A tryptophan in a loop stands out at this site on a response regulator from Candidatus Nitrososphaera evergladensis, a protein with CheY-like receiver, AAA-type ATPase and DNA-binding domains. Around it lie phenylalanines, valines and methionines, along with several arginines.

The target sequence, which may cover just one domain: MVTRAPRRTAFQGRPRLLVVDDEEDILDVIEEMLKSNNPPIQVDTFTDPERALKHFRDKREGYYSVVLSDVRMPRMSGFVFAREIRNLSHKVKIIMMSAFEMNKNEFDSVWPMLHISEFVSKPFTRDQLVRAVTKYMDMGDTSATAGKDDESMYLS

The starting design, a 65-residue minibinder: NREKEEALKRLIDLFDAMLEKGEVTPEDYKELEEIKRELLKYFPRESVEKMIDFLLKEVEAARNQ

This is the structural model for those sequences.
Amino acid sequence: MVTRAPRRTAFQGRPRLLVVDDEEDILDVIEEMLKSNNPPIQVDTFTDPERALKHFRDKREGYYSVVLSDVRMPRMSGFVFAREIRNLSHKVKIIMMSAFEMNKNEFDSVWPMLHISEFVSKPFTRDQLVRAVTKYMDMGDTSATAGKDDESMYLS
Amino acid sequence: NREKEEALKRLIDLFDAMLEKGEVTPEDYKELEEIKRELLKYFPRESVEKMIDFLLKEVEAARNQ
Repeated sequence: MVTRAPRRTAFQGRPRLLVVDDEEDILDVIEEMLKSNNPPIQVDTFTDPERALKHFRDKREGYYSVVLSDVRMPRMSGFVFAREIRNLSHKVKIIMMSAFEMNKNEFDSVWPMLHISEFVSKPFTRDQLVRAVTKYMDMGDTSATAGKDDESMYLS
Repeated sequence: NREKEEALKRLIDLFDAMLEKGEVTPEDYKELEEIKRELLKYFPRESVEKMIDFLLKEVEAARNQ
């Protein structure tokens, strides 16, 4: 039996998502899809990756459980942004959005240091977005989602 | 390995530059081939080629805005 360390919550207790995409219309859609979910998913959106980084740095570890970033952004691509996020946190889950498909395993064979959890192809449906995000947000939530608390306690 | 990490950094930086320009110049293709040769020392050809193809598709999509 594996003993699990106690988990400490240093903020409001619900994990939050950080979203970066230079297209404000895309952010509006993502925000609506996530906030209209049941339960609603907490999200902060940014069009500017530099401002997103500053905001991420100003928060305590674990304030954001998932970062969702577009690959194609001016001045700082999503991969540069992901690299900067990894310089700040090795725990946060990073999801990339792209108009094109990328196999996670093939990406990881070249860039394992970025630890990209998943690529989501645009355009996406509400179900696709919510499924991708919630797959990784449950890391700090002990609610009765899929998987057993006992399993979660000992495998985490 | 410093050389592996430098090649990856060069690739990300080159991608950033090509996105900002919205195009891939002959000089960019030349640098990309140099980066590819370095990456092939460390990574499988299929993985490197798929990664580069993905990045070029993203740049082309930016151009057609």

Nothing here is measured: all structures and binding effects are computational predictions.

Residues numbered up to 65 below are the binder's, and higher numbers are the target's. The binder's first helix runs from that tryptophan, Trp111, past Phe79 and Val80 to the loop holding Arg72 and Ser77. Its third helix lies against Phe79, Phe100, Met102 and Phe107. Each variant is made from, and compared with, the best design so far, called the current lead.

What's the verdict on asparagine in place of Lys9, tyrosine in place of Leu19 and serine in place of Lys57?

Prediction: Indifferent, with no real change in binding. In the first helix, Asn9 makes a backbone hydrogen bond with Arg83, which the lysine only grazes, and Tyr19 keeps Arg72 while trading Ser77 for Met73. In the third, Ser57 still meets Phe100. Nonpolar contacts shift from Trp111 toward Met113 and Leu114. The starting design remains the current lead.

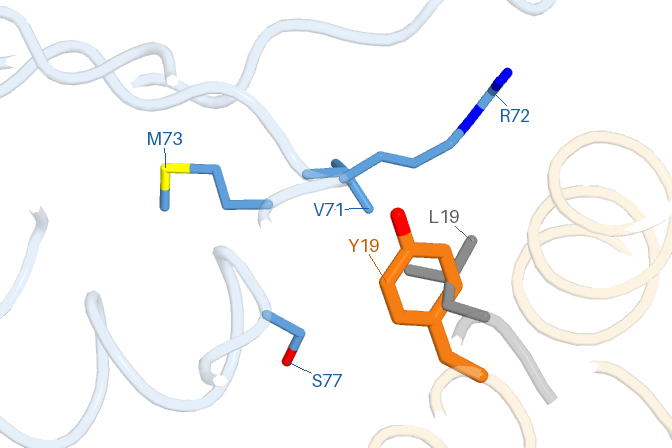
Tyrosine in place of Leu19 near Val71, Arg72, Met73 and Ser77, with the old side chain gray, the new one orange and target residues blue. Here and below, any dashes link polar atoms that lie close in one sampled model; the description keeps to bonds found in a majority of the models.

Can phenylalanine go in place of Leu19 without a predicted loss of binding?

Prediction: No, binding likely drops sharply. Leucine rests against Arg72 and Ser77, but this variant yields no reliable bound structure, so contacts cannot explain the loss. Ring size alone is a poor explanation, since tyrosine is tolerated alongside other edits. Leu19 stays.

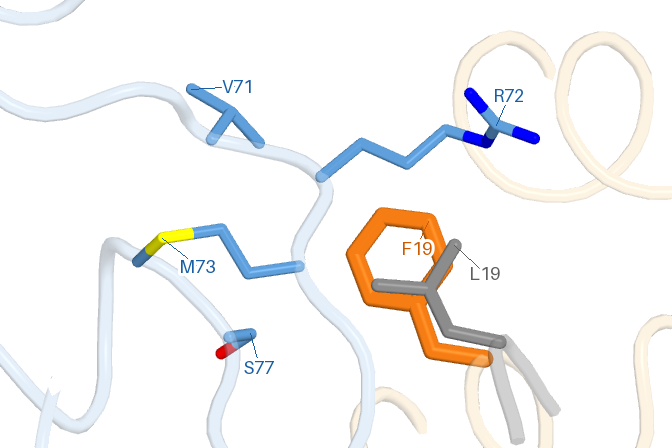
Phenylalanine in place of Leu19, with the target's Val71, Arg72, Met73 and Ser77.

What is aspartate in place of Lys9 likely to do to binding?

Prediction: Likely enhance it greatly. Lysine puts a positive charge near the equally positive Arg83. Aspartate forms a salt bridge with that arginine, and Ile12 now leans on it too. Turning a possible repulsion into an attraction plausibly accounts for the gain. This variant becomes the current lead.

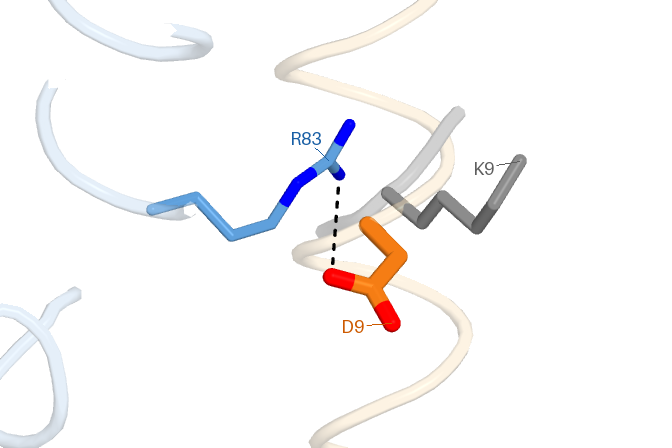
Aspartate in place of Lys9, with the target's Arg83.

Suppose we introduce phenylalanine in place of Met51. What happens to predicted binding?

Prediction: Binding increases. From the third helix, the current lead's methionine touches Phe107 and Trp111. The ring keeps both and adds Phe79 and Met102, suggesting that a broad, rigid side chain fills this aromatic patch better. The gain comes even though Leu11 leaves Trp111 and Glu46 nears the like-charged Glu106. Phe51 is carried forward.

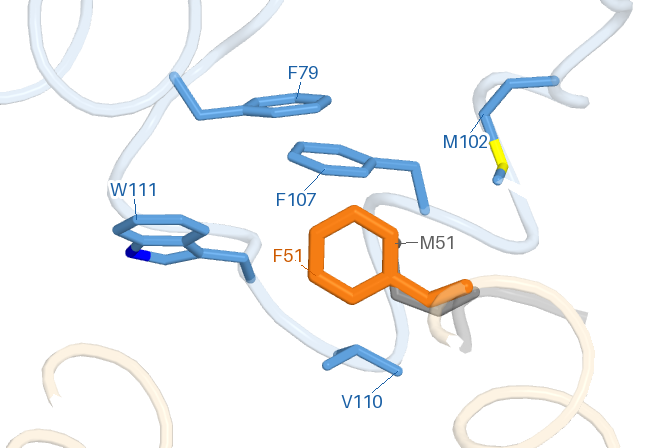
Phenylalanine in place of Met51, with the target's Phe79, Met102, Phe107, Val110 and Trp111.

How do valine in place of Leu8, asparagine in place of Asp9 and threonine in place of Glu58 affect predicted binding?

Prediction: They leave it about unchanged. The smaller Val8 keeps Trp111 but loses Val110, and Asn9 holds Arg83 by a hydrogen bond instead of a salt bridge. Thr58, in the third helix, merely rests against Arg72, giving up glutamate's salt bridge there, its hydrogen bond to Ser98 and its contact with Val71 and Phe100. Neither salt bridge appears indispensable, though the contacts don't explain why these losses cost so little. The current lead stands.

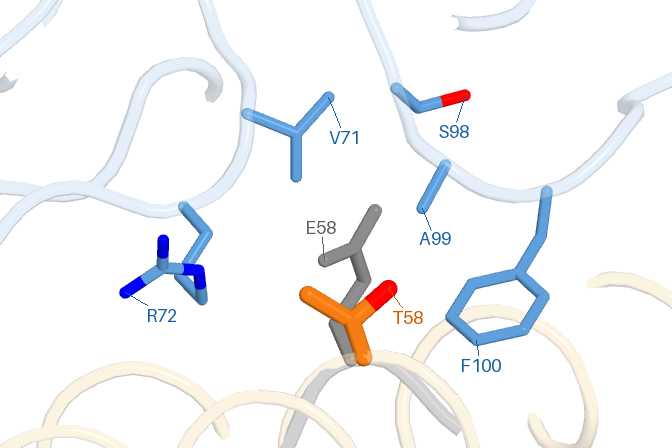
Threonine in place of Glu58, with the target's Val71, Arg72, Ser98, Ala99 and Phe100.

What's the verdict on glutamine in place of Lys57?

Prediction: Indifferent, with binding much the same. Both side chains lie against Phe100, as serine does in an earlier variant, so this contact probably needs no positive charge. The edit is not kept.

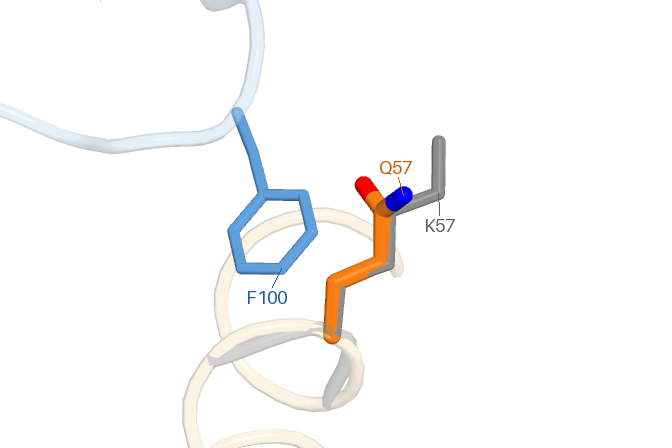
Glutamine in place of Lys57, with the target's Phe100.

Can isoleucine in place of Leu8, asparagine in place of Asp16 and leucine in place of Phe43 go in without a predicted loss of binding?

Prediction: Yes, binding should improve. Asn16, in the first helix, keeps aspartate's hydrogen bonds to Ser77 and adds one to the backbone of Arg75. An amide can donate hydrogen bonds as well as accept them, which may suit this loop. Ile8 retains Trp111 but not Val110, while Leu43, in a binder loop, touches Val110 as the phenylalanine does. Phe51 shifts from Trp111 to Val110. No single edit can be credited, and all three enter the current lead.

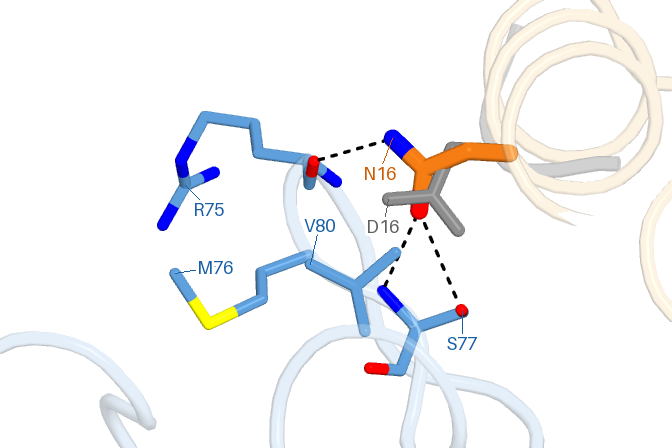
Asparagine in place of Asp16, with the target's Arg75, Met76, Ser77 and Val80.

On this lead, what is phenylalanine in place of Leu19 likely to do to binding?

Prediction: Likely diminish it. The ring meets Arg72 and Ser77 just as leucine does, but the binder's Phe15 loses touch with Phe79. Phenylalanine may be accommodated at the expense of neighboring packing. Leu19 is retained.

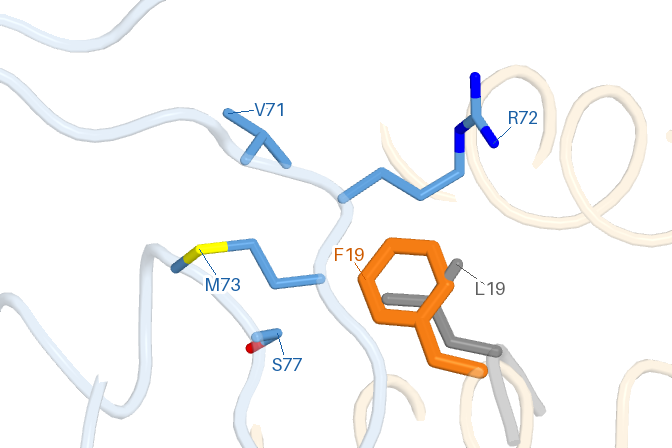
Phenylalanine in place of Leu19, beside the target's Val71, Arg72, Met73 and Ser77.

Suppose we introduce isoleucine in place of Leu19, isoleucine in place of Glu46 and methionine in place of Glu58. What happens to predicted binding?

Prediction: Binding decreases sharply. Ile19 keeps Arg72 but loses Ser77. Ile46, in the third helix, removes the like charge near Glu106 and makes no lasting contact. Met58 still covers Val71 and Phe100 but loses Arg72 and Ser98. Phe51 also parts from Phe79, and the binder's Phe54 from Val71. Threonine at 58 is tolerated without glutamate's polar bonds, so their loss is unlikely to be the whole cause. None of these edits is kept.

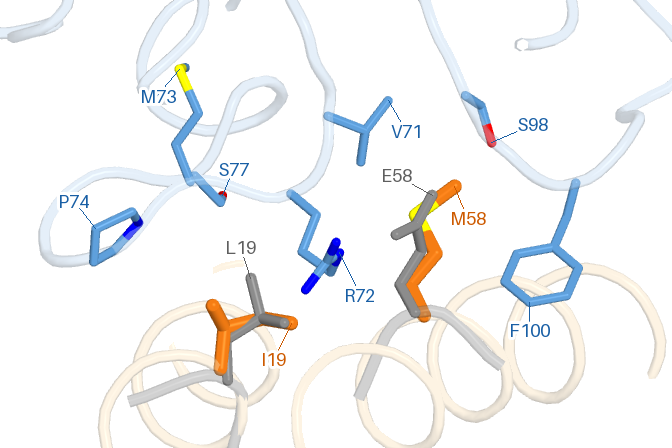
Methionine in place of Glu58 and isoleucine in place of Leu19, with the target's Val71, Arg72, Met73, Pro74, Ser77, Ser98 and Phe100.

How does isoleucine in place of Val48 affect predicted binding?

Prediction: It leaves binding essentially unchanged. Either residue only brushes Val110 from the third helix, so the extra carbon probably finds little to bury. Elsewhere, Phe54 gains Phe119 and Lys50 loses packing against Glu106. Val48 stays.

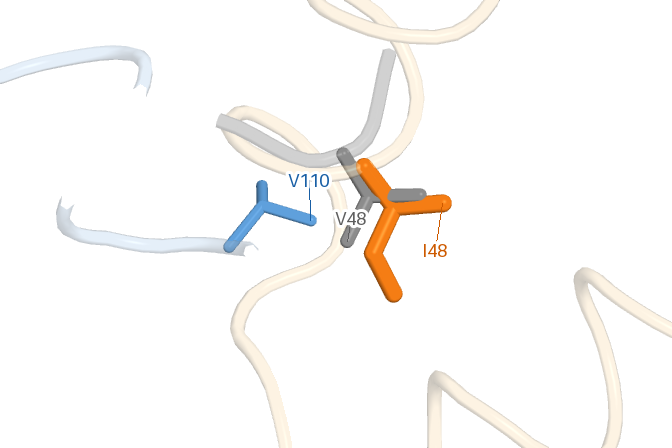
Isoleucine in place of Val48, with the target's Val110.

What's the verdict on asparagine in place of Leu43?

Prediction: Indifferent, with no clear effect on binding. The polar side chain still touches Val110, suggesting that this loop position need not be hydrophobic. The binder's Lys4 gains a hydrogen bond to the backbone of Ser109, while Phe51 loses Val110. The current lead is unchanged.

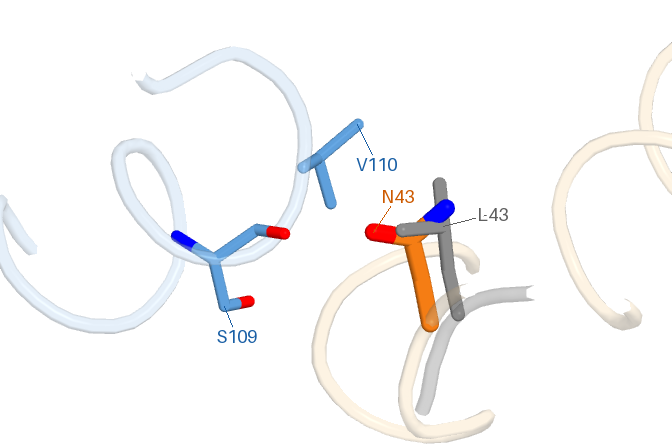
Asparagine in place of Leu43, with the target's Ser109 and Val110.

Can serine in place of Asn16, tyrosine in place of Glu58 and glutamate in place of Ala62 go in without a predicted loss of binding?

Prediction: Yes, binding should hold steady. Ser16 keeps the hydrogen bonds to Ser77 but loses Arg75 and Val80. Tyr58 spreads over Val71, Arg72, Ala99 and Phe100, hydrogen bonding to Ser98 and the backbone of Ala99. The salt bridge with Arg72 passes to Glu62, farther along the third helix, where alanine offers only packing. Gains and losses may cancel, and the edits are not adopted.

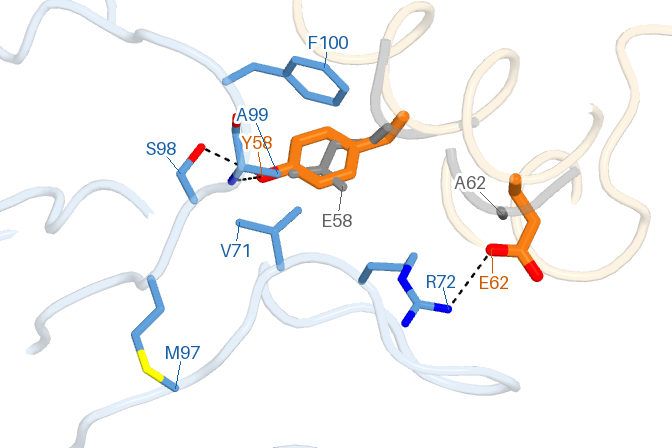
Tyrosine in place of Glu58 and glutamate in place of Ala62, with the target's Val71, Arg72, Met97, Ser98, Ala99 and Phe100.

What are alanine in place of Ile12, proline in place of Ser47 and leucine in place of Val48 likely to do to binding?

Prediction: Likely very little. In the first helix, Ala12 keeps Trp111 but no longer reaches Phe79 or Val80. In the third, Pro47 settles against Glu106, which serine only skims, and Leu48 stays at the fringe of Val110. The proline contact might offset the lost packing, but the effects cannot be separated. The current lead stands.

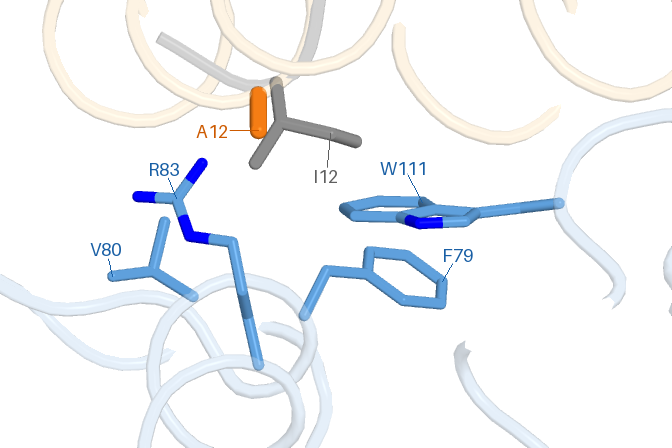
Alanine in place of Ile12, with the target's Phe79, Val80, Arg83 and Trp111.

Suppose we introduce lysine in place of Ile12, tyrosine in place of Phe51 and proline in place of Lys57. What happens to predicted binding?

Prediction: Binding decreases steeply. No trustworthy complex emerges, so there are no new contacts to read. Lysine brings a charge to the nonpolar surface of Phe79, Val80 and Trp111, tyrosine adds a hydroxyl near Met102 and Phe107, and proline could distort the third helix at Phe100. Any of these might be responsible, and none is kept.

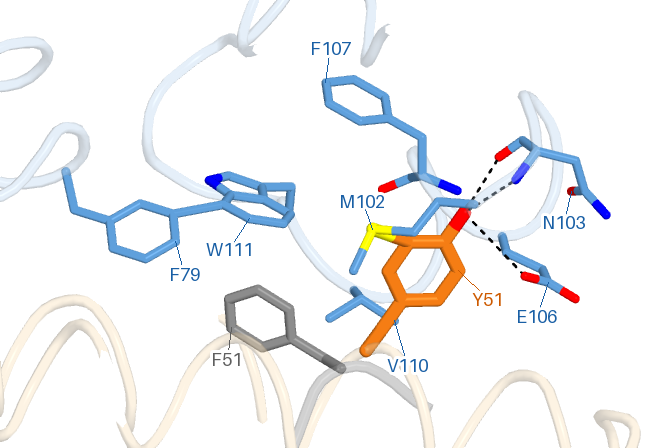
Tyrosine in place of Phe51, with the target's Phe79, Met102, Asn103, Glu106, Phe107, Val110 and Trp111.

How does aspartate in place of Glu20 affect predicted binding?

Prediction: It leaves binding about where it is. The shorter acid, in the first helix, keeps the hydrogen bond to the backbone of Arg75 but loses the packing against that residue, which apparently matters little. Glu20 stays.

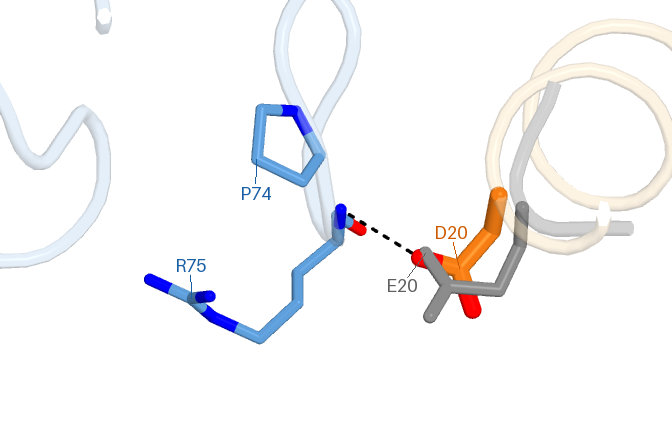
Aspartate in place of Glu20, with the target's Pro74 and Arg75.

What's the verdict on tyrosine in place of Glu20?

Prediction: Indifferent, with binding roughly level. Tyrosine makes the opposite trade, lying against Arg75 without the hydrogen bond. Either contact may suffice, or the position may contribute little. The edit is not kept.

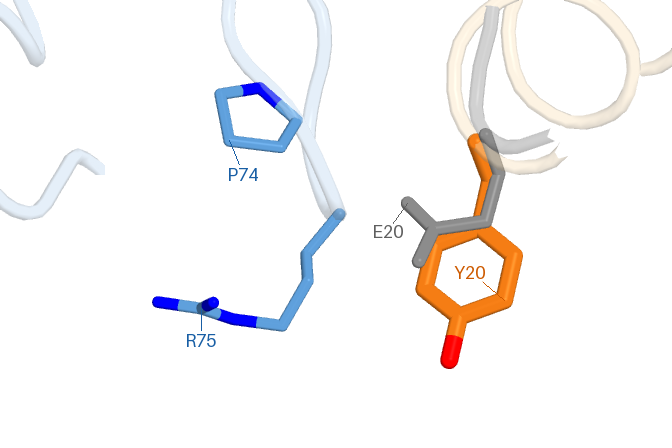
Tyrosine in place of Glu20, with the target's Pro74 and Arg75.

Can serine go in place of Ile12 without a predicted loss of binding?

Prediction: No, binding likely drops. Serine keeps Trp111 but loses Phe79 and Val80. Alanine loses the same contacts in a variant that holds level, so either serine's hydroxyl sits poorly on this nonpolar surface or alanine's companion edits compensate. Ile12 stays.

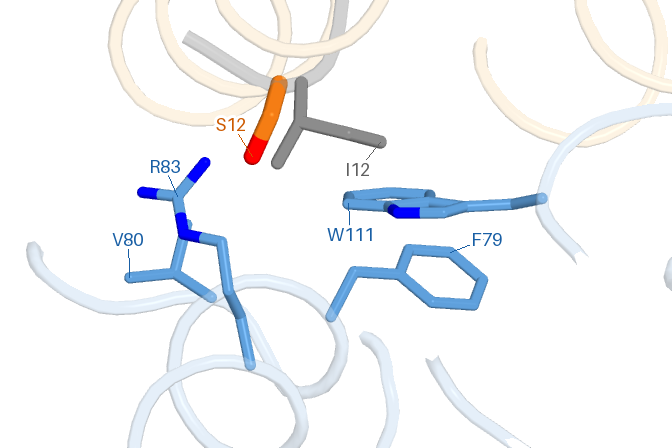
Serine in place of Ile12, with the target's Phe79, Val80, Arg83 and Trp111.

The best design overall carries Ile8, Asp9, Asn16, Leu43 and Phe51. Its modelled interface is confident, and its predicted binding is far better than that of the starting design.

Its sequence: NREKEEAIDRLIDLFNAMLEKGEVTPEDYKELEEIKRELLKYLPRESVEKFIDFLLKEVEAARNQ

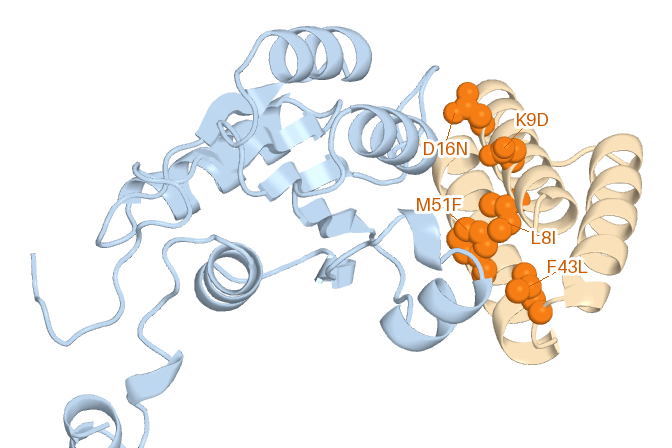
The whole final complex, with the target pale blue, the binder pale orange and side chains that differ from the start as orange spheres.

For this target, the predictions favor a nonpolar core with polar partners at its rim. The clearest gains come from aspartate at binder position 9, which joins Asp13 in pairing with Arg83, and phenylalanine at 51, against Phe79, Met102 and Phe107. Isoleucine at 12 and leucine at 19 are worth keeping. Phe15, Phe54 and Leu55 also cover Phe79, though no variant tests them.

At the rim, the predictions favor a hydrogen-bonding side chain at 16 for Ser77, with asparagine part of a favorable combination. Every tolerated residue at 58 keeps some contact with Arg72. Positions 20, 43, 48 and 57 accept some variety.

The predictions argue against lysine at 9, serine at 12 and phenylalanine at 19. They also warn, without singling out a culprit, against combining Ile19, Ile46 and Met58, or Lys12, Tyr51 and Pro57.